# Antibody Fv design against PqqA binding protein 2

The site on PqqA binding protein 2 from Pseudomonas putida mixes acidic and hydrophobic side chains on a surface of helices and loops. A binder has to cover nonpolar surface while giving partners to the carboxylates and backbone groups that it shields from water.

Target sequence: MNLIDRQQALALGRGLRLDWEPRKACHVLLYAGGIIELNASAGWVLELLDGHSTVATVIDRLAQRFPNVPGLEEDVLAFLEVARAKSWIE

Starting Fv: VH: EVQLVESGGGLVQPGGSLRLSCAASGFYIIYLGMNWVRQAPGKGLEWVGQIRRKSDNYTTHYAESVKGRFTISRDDSKNSLYLQMNSLKTEDTAVYYCARRELGFVPIESYWGQGTTVTVSS VL: DIVMTQTPLSLSVTPGQPASISCKSSQSLLNSNGKNYLNWVLQKPGQSPQRLIYEASKRDSGVPDRFSGSGSGTDFTLKISRVEAEDVGVYYCMQYLSNPTFGQGTKLEIK

All structures here are predictions, and each effect on binding is inferred from a computed assessment of the interface, not measured. Binder residues carry the prefix VH or VL, and unprefixed residues belong to the target. Numbering is sequential along each chain.

## CDR-H3 and its neighboring loops

The first variant pairs VH P107L with VH I108F, and predicted binding is essentially unchanged. The leucine gives up proline's packing against N39, keeps the backbone hydrogen bond to it and adds one to S41. The phenylalanine reaches A78 as well as F79 and V82. The wider coverage brings no net benefit, so the starting design remains the current lead.

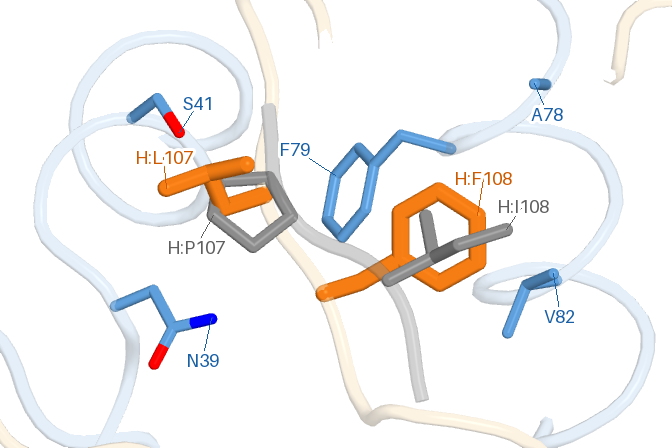
VH P107L and VH I108F near N39, S41, A78, F79 and V82, with old side chains gray, new ones orange and target residues blue. Throughout, dashed lines are the polar contacts of just the one model drawn; some don't hold up in repeat predictions, and the text doesn't count them.

VH Y28I with VH L103N outperforms the current lead in silico. In CDR-H1, isoleucine keeps tyrosine's contact with L3 but loses M1 and the hydrogen bond to the N2 backbone. In CDR-H3, asparagine stays against D75 and leaves A78. An amide may suit that acidic neighbor better than leucine does, but the lost contacts do not explain the gain, and neither edit is isolated. Both carry forward.

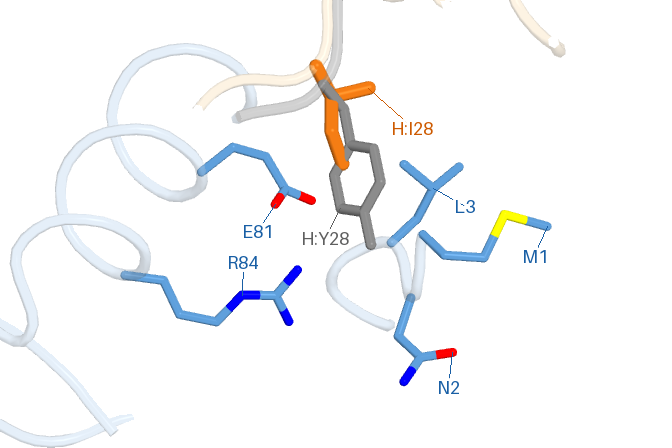
VH Y28I beside M1, N2, L3 and E81.

VH F105I is expected to reduce affinity sharply. The phenylalanine sits among W44, F66, V69, L72, D75 and V76, with its backbone hydrogen-bonded to S41 and D75. With isoleucine, the model cannot place the binder reliably. A shorter, branched side chain probably fails to fill this largely hydrophobic pocket, and the edit is dropped.

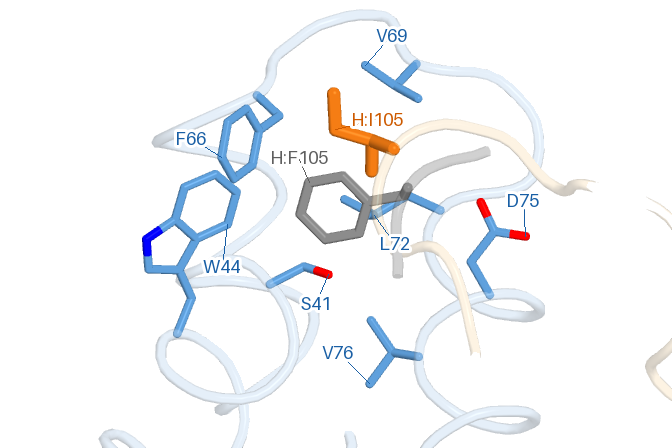
VH F105I with W44, F66, V69, L72 and V76.

VH F105H is disfavored by the calculation. The binder shifts, and histidine rests against V69 and P70 without the other pocket contacts or the backbone hydrogen bonds. A ring alone seems insufficient when it is smaller and more polar, so phenylalanine stays.

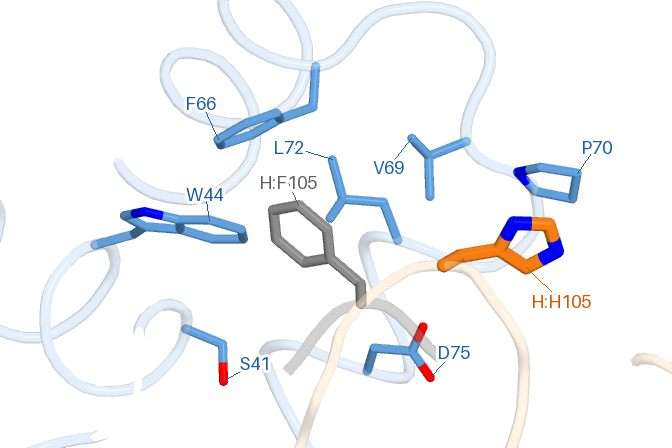
VH F105H with W44, F66, V69 and P70.

Combining VH R53N with VH N103H reduces predicted binding. In CDR-H2, asparagine still touches E74 and bonds to it through its backbone, but forfeits arginine's salt bridge to D75 and hydrogen bond to the G71 backbone. The histidine hydrogen-bonds to E74 and lies against E74, D75 and A78. Removing a positive charge from this acidic patch is a plausible cost, though the two effects cannot be separated. Neither edit is kept.

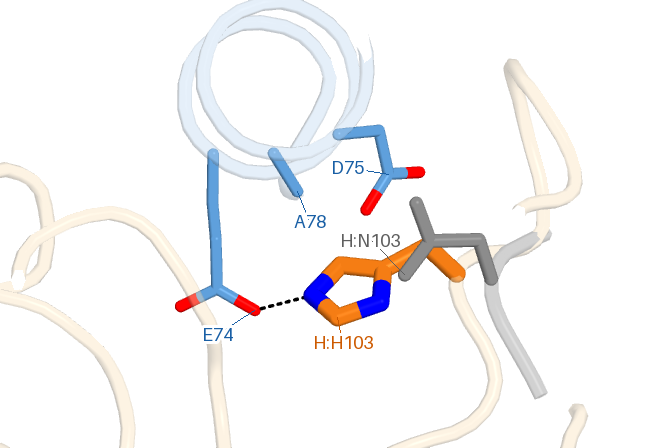
VH N103H beside E74, D75 and A78.

VH P107L on its own underperforms in silico. Leucine again exchanges packing on N39 for a backbone hydrogen bond to S41. Its neighbors gain contacts, but CDR-H1 loses some with L3 and E81, and VH N103 leaves D75. Proline, which is retained, may hold the loop in a useful shape. The earlier neutral result could reflect compensation by VH I108F or the different background.

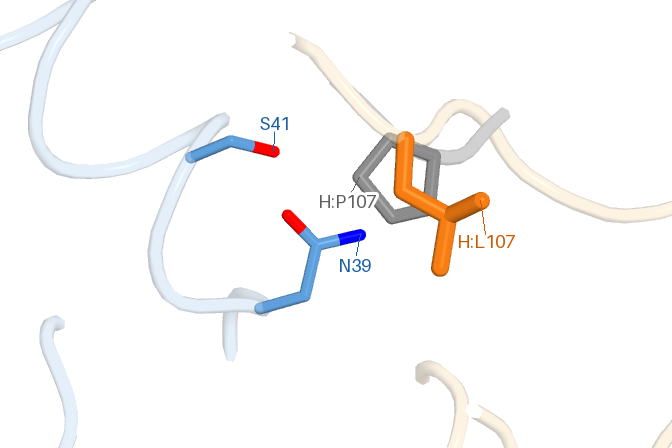
VH P107L near N39 and S41.

## The acidic patch at E74 and D75

VH S55K together with VH V106N is expected to enhance affinity. Lysine forms a salt bridge with E74, which serine only touches. Asparagine trades valine's packing on S41, A42, V76 and F79 for backbone hydrogen bonds to N39 and D75. The binder repositions: VH R53 moves its salt bridge from D75 to E74, and VH G104 pairs backbone to backbone with P70. Charge matching and a reseated loop may both contribute, and the pair joins the current lead.

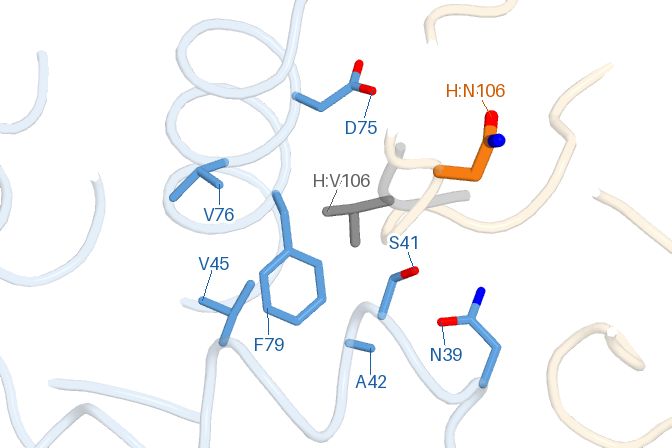
VH V106N among N39, S41, A42, D75, V76 and F79.

With VH N103Y, predicted binding holds level. Tyrosine lies against G71 and D75 as asparagine does, but lacks the hydrogen bond to D75. The VH K55 salt bridge also goes, while VH P107 regains a backbone hydrogen bond to N39. Gains and losses may cancel, and asparagine stays.

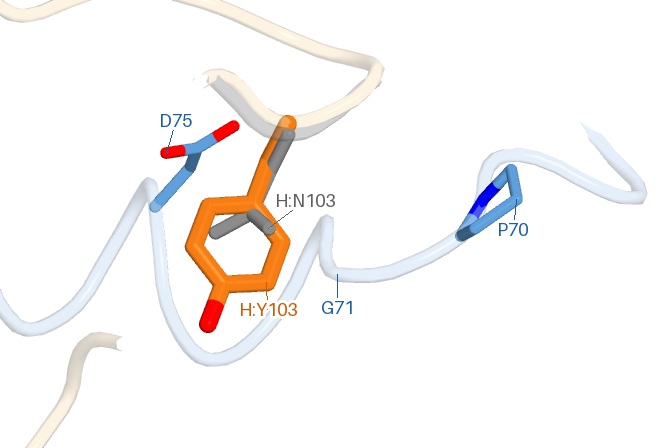
VH N103Y beside P70, G71 and D75.

## CDR-H1 and the target's N-terminus

VH I28H makes the Fv more likely to bind, by the model. Isoleucine only packs against M1, L3 and E81. Histidine keeps those contacts, adds N2, and hydrogen-bonds to the M1 backbone and to E81, which its own backbone also engages. Elsewhere, VH Y31 bonds to E81 and VH E109 forms a salt bridge with K86. This edge appears to reward a side chain that can both pack and hydrogen-bond. The variant becomes the current lead.

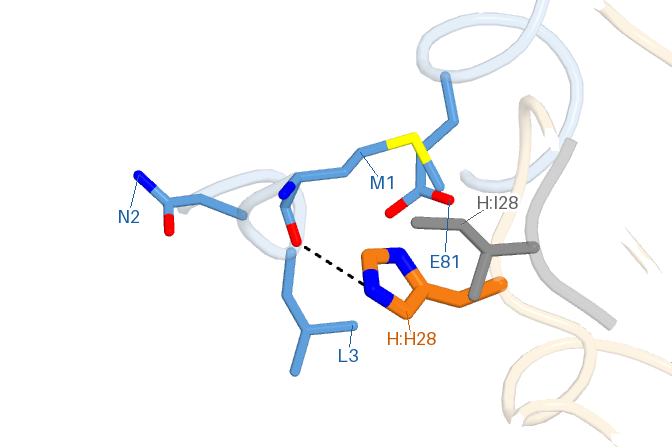
VH I28H with M1, N2, L3 and E81.

The calculation has no clear preference for or against VH H28N. Asparagine preserves the hydrogen bonds to E81 and most of the packing, losing the N2 contact and the bond to M1. The imidazole ring itself therefore seems dispensable, although the current lead keeps it.

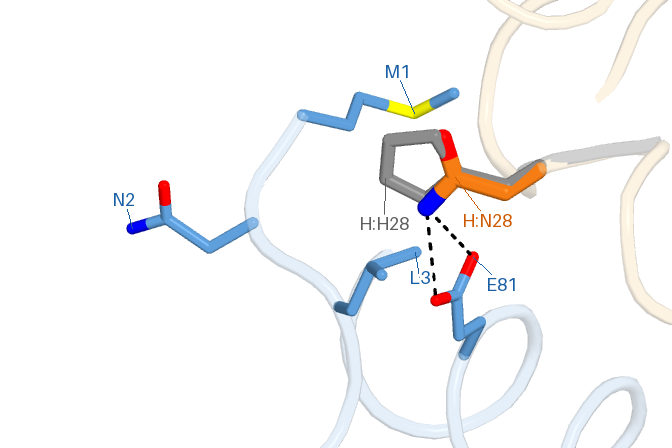
VH H28N with M1, N2, L3 and E81.

VH H28Y plus VL N33D performs on a par with the current lead in silico. Tyrosine touches M1 and L3 and hydrogen-bonds to the N2 backbone, but abandons E81. In CDR-L1, aspartate contacts V69 in place of asparagine's hydrogen bond to the N68 backbone. Different polar contacts may serve at VH position 28, though one edit could be masking the other. Neither carries forward.

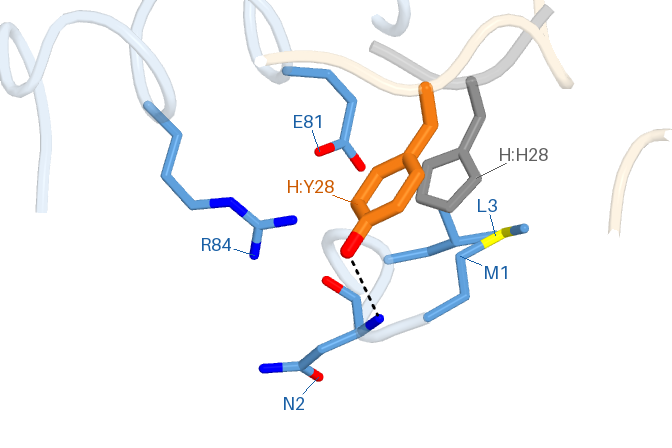
VH H28Y near M1, N2, L3 and E81.

## The W44 pocket and the surface facing CDR-L2

Predicted binding is reduced by VH F105T. In the current lead, phenylalanine contacts a pocket that includes W44, V45, L62, F66, L72 and V76. Threonine only grazes V69 and P70, and the binder shifts, losing CDR-H1 hydrogen bonds to M1 and E81. This again suggests a need for a large nonpolar ring, and the edit is set aside.

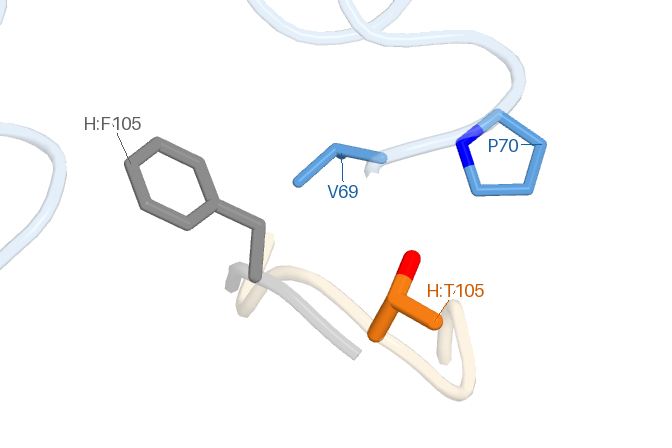
VH F105T near V69 and P70, with the old binder superimposed on the new pose.

VL S61Y is favored by the calculation. In CDR-L2, serine touches L38 and hydrogen-bonds to the N39 backbone. Tyrosine gives up that bond and spreads across L38, N39, A42 and W88, probably covering nonpolar surface beyond serine's reach. VL Y37 also meets P70, and VL Y54 gains hydrogen bonds to S41. The edit enters the current lead.

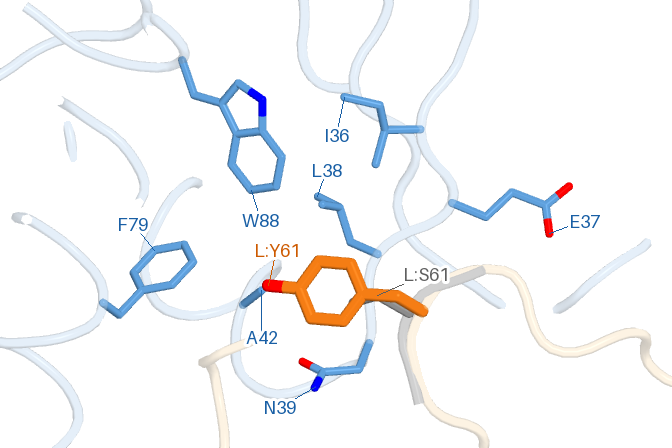
VL S61Y beside L38, N39, A42 and W88.

## CDR-H3 around D75

VH N103H leaves predicted binding about where it is. Histidine keeps the packing and hydrogen bond at D75 but loses asparagine's contact with G71 and bond to E74, while VH Y31 picks up E74 and E81. The position seems to accept several side chains with polar groups, and asparagine remains.

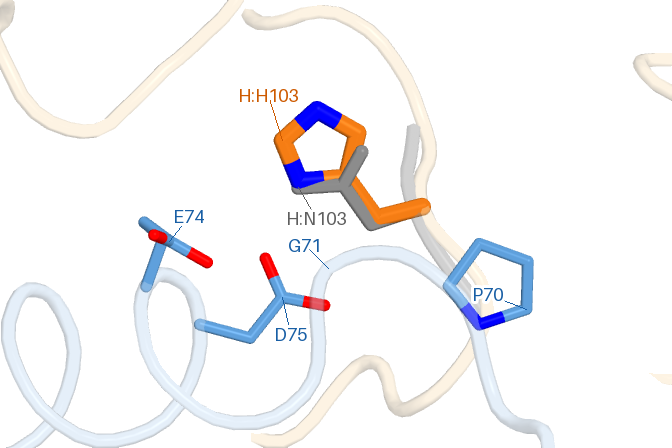
VH N103H with P70, G71, E74 and D75.

In this background, VH P107L underperforms by a wide margin in silico. Proline now sits against S41, A42, D75 and F79, much of the surface that VH V106 occupies in earlier variants. Leucine keeps these contacts and adds V45, V76 and a backbone hydrogen bond to D75, so its own contacts do not explain the drop. Crowding or lost loop rigidity may be responsible. Proline stays.

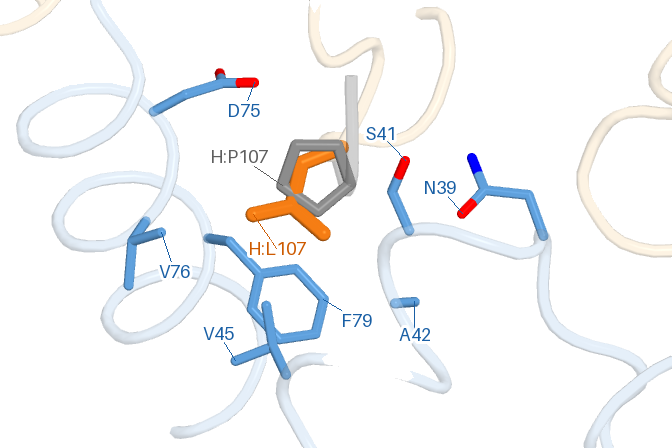
VH P107L among S41, A42, V45, D75, V76 and F79.

## The whole interface

The best design overall carries VH Y28H, VH S55K, VH L103N, VH V106N and VL S61Y. Its predicted binding is greatly improved over the start, and its interface is modelled with confidence.

Final Fv: VH: EVQLVESGGGLVQPGGSLRLSCAASGFHIIYLGMNWVRQAPGKGLEWVGQIRRKKDNYTTHYAESVKGRFTISRDDSKNSLYLQMNSLKTEDTAVYYCARRENGFNPIESYWGQGTTVTVSS VL: DIVMTQTPLSLSVTPGQPASISCKSSQSLLNSNGKNYLNWVLQKPGQSPQRLIYEASKRDYGVPDRFSGSGSGTDFTLKISRVEAEDVGVYYCMQYLSNPTFGQGTKLEIK

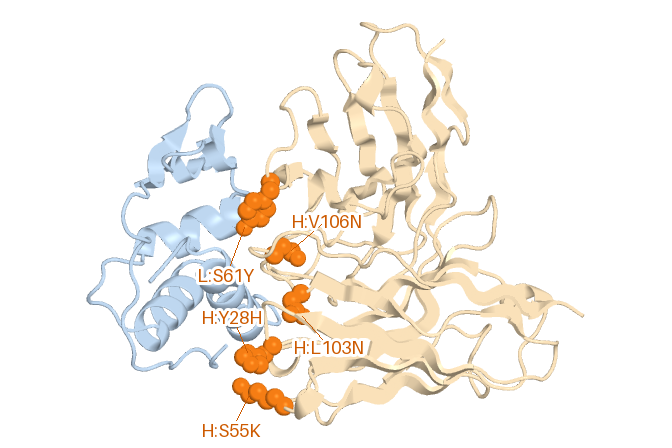
The final complex, with the target pale blue, the binder pale orange and side chains that differ from the start as orange spheres.

The predictions favor an interface anchored by VH F105 in the W44 pocket, with VH P107 against A42 and F79 and an aromatic side chain at VL position 61 reaching L38 and W88. Along the acidic helix they favor positive charge: in the final model, VH R53 pairs with E74 and VH K55 with E73. Asparagines at VH positions 103 and 106 accompany these charges, though all four preferences rest on paired edits. VH position 103 also tolerates histidine or tyrosine. At VH position 28, the predictions prefer a side chain that can hydrogen-bond, with histidine and asparagine comparable.

The calculations argue against smaller or more polar replacements for VH F105, against leucine at VH position 107 and, less certainly, against removing the charge of VH R53. Extra contacts alone are a poor reason to add bulk to CDR-H3.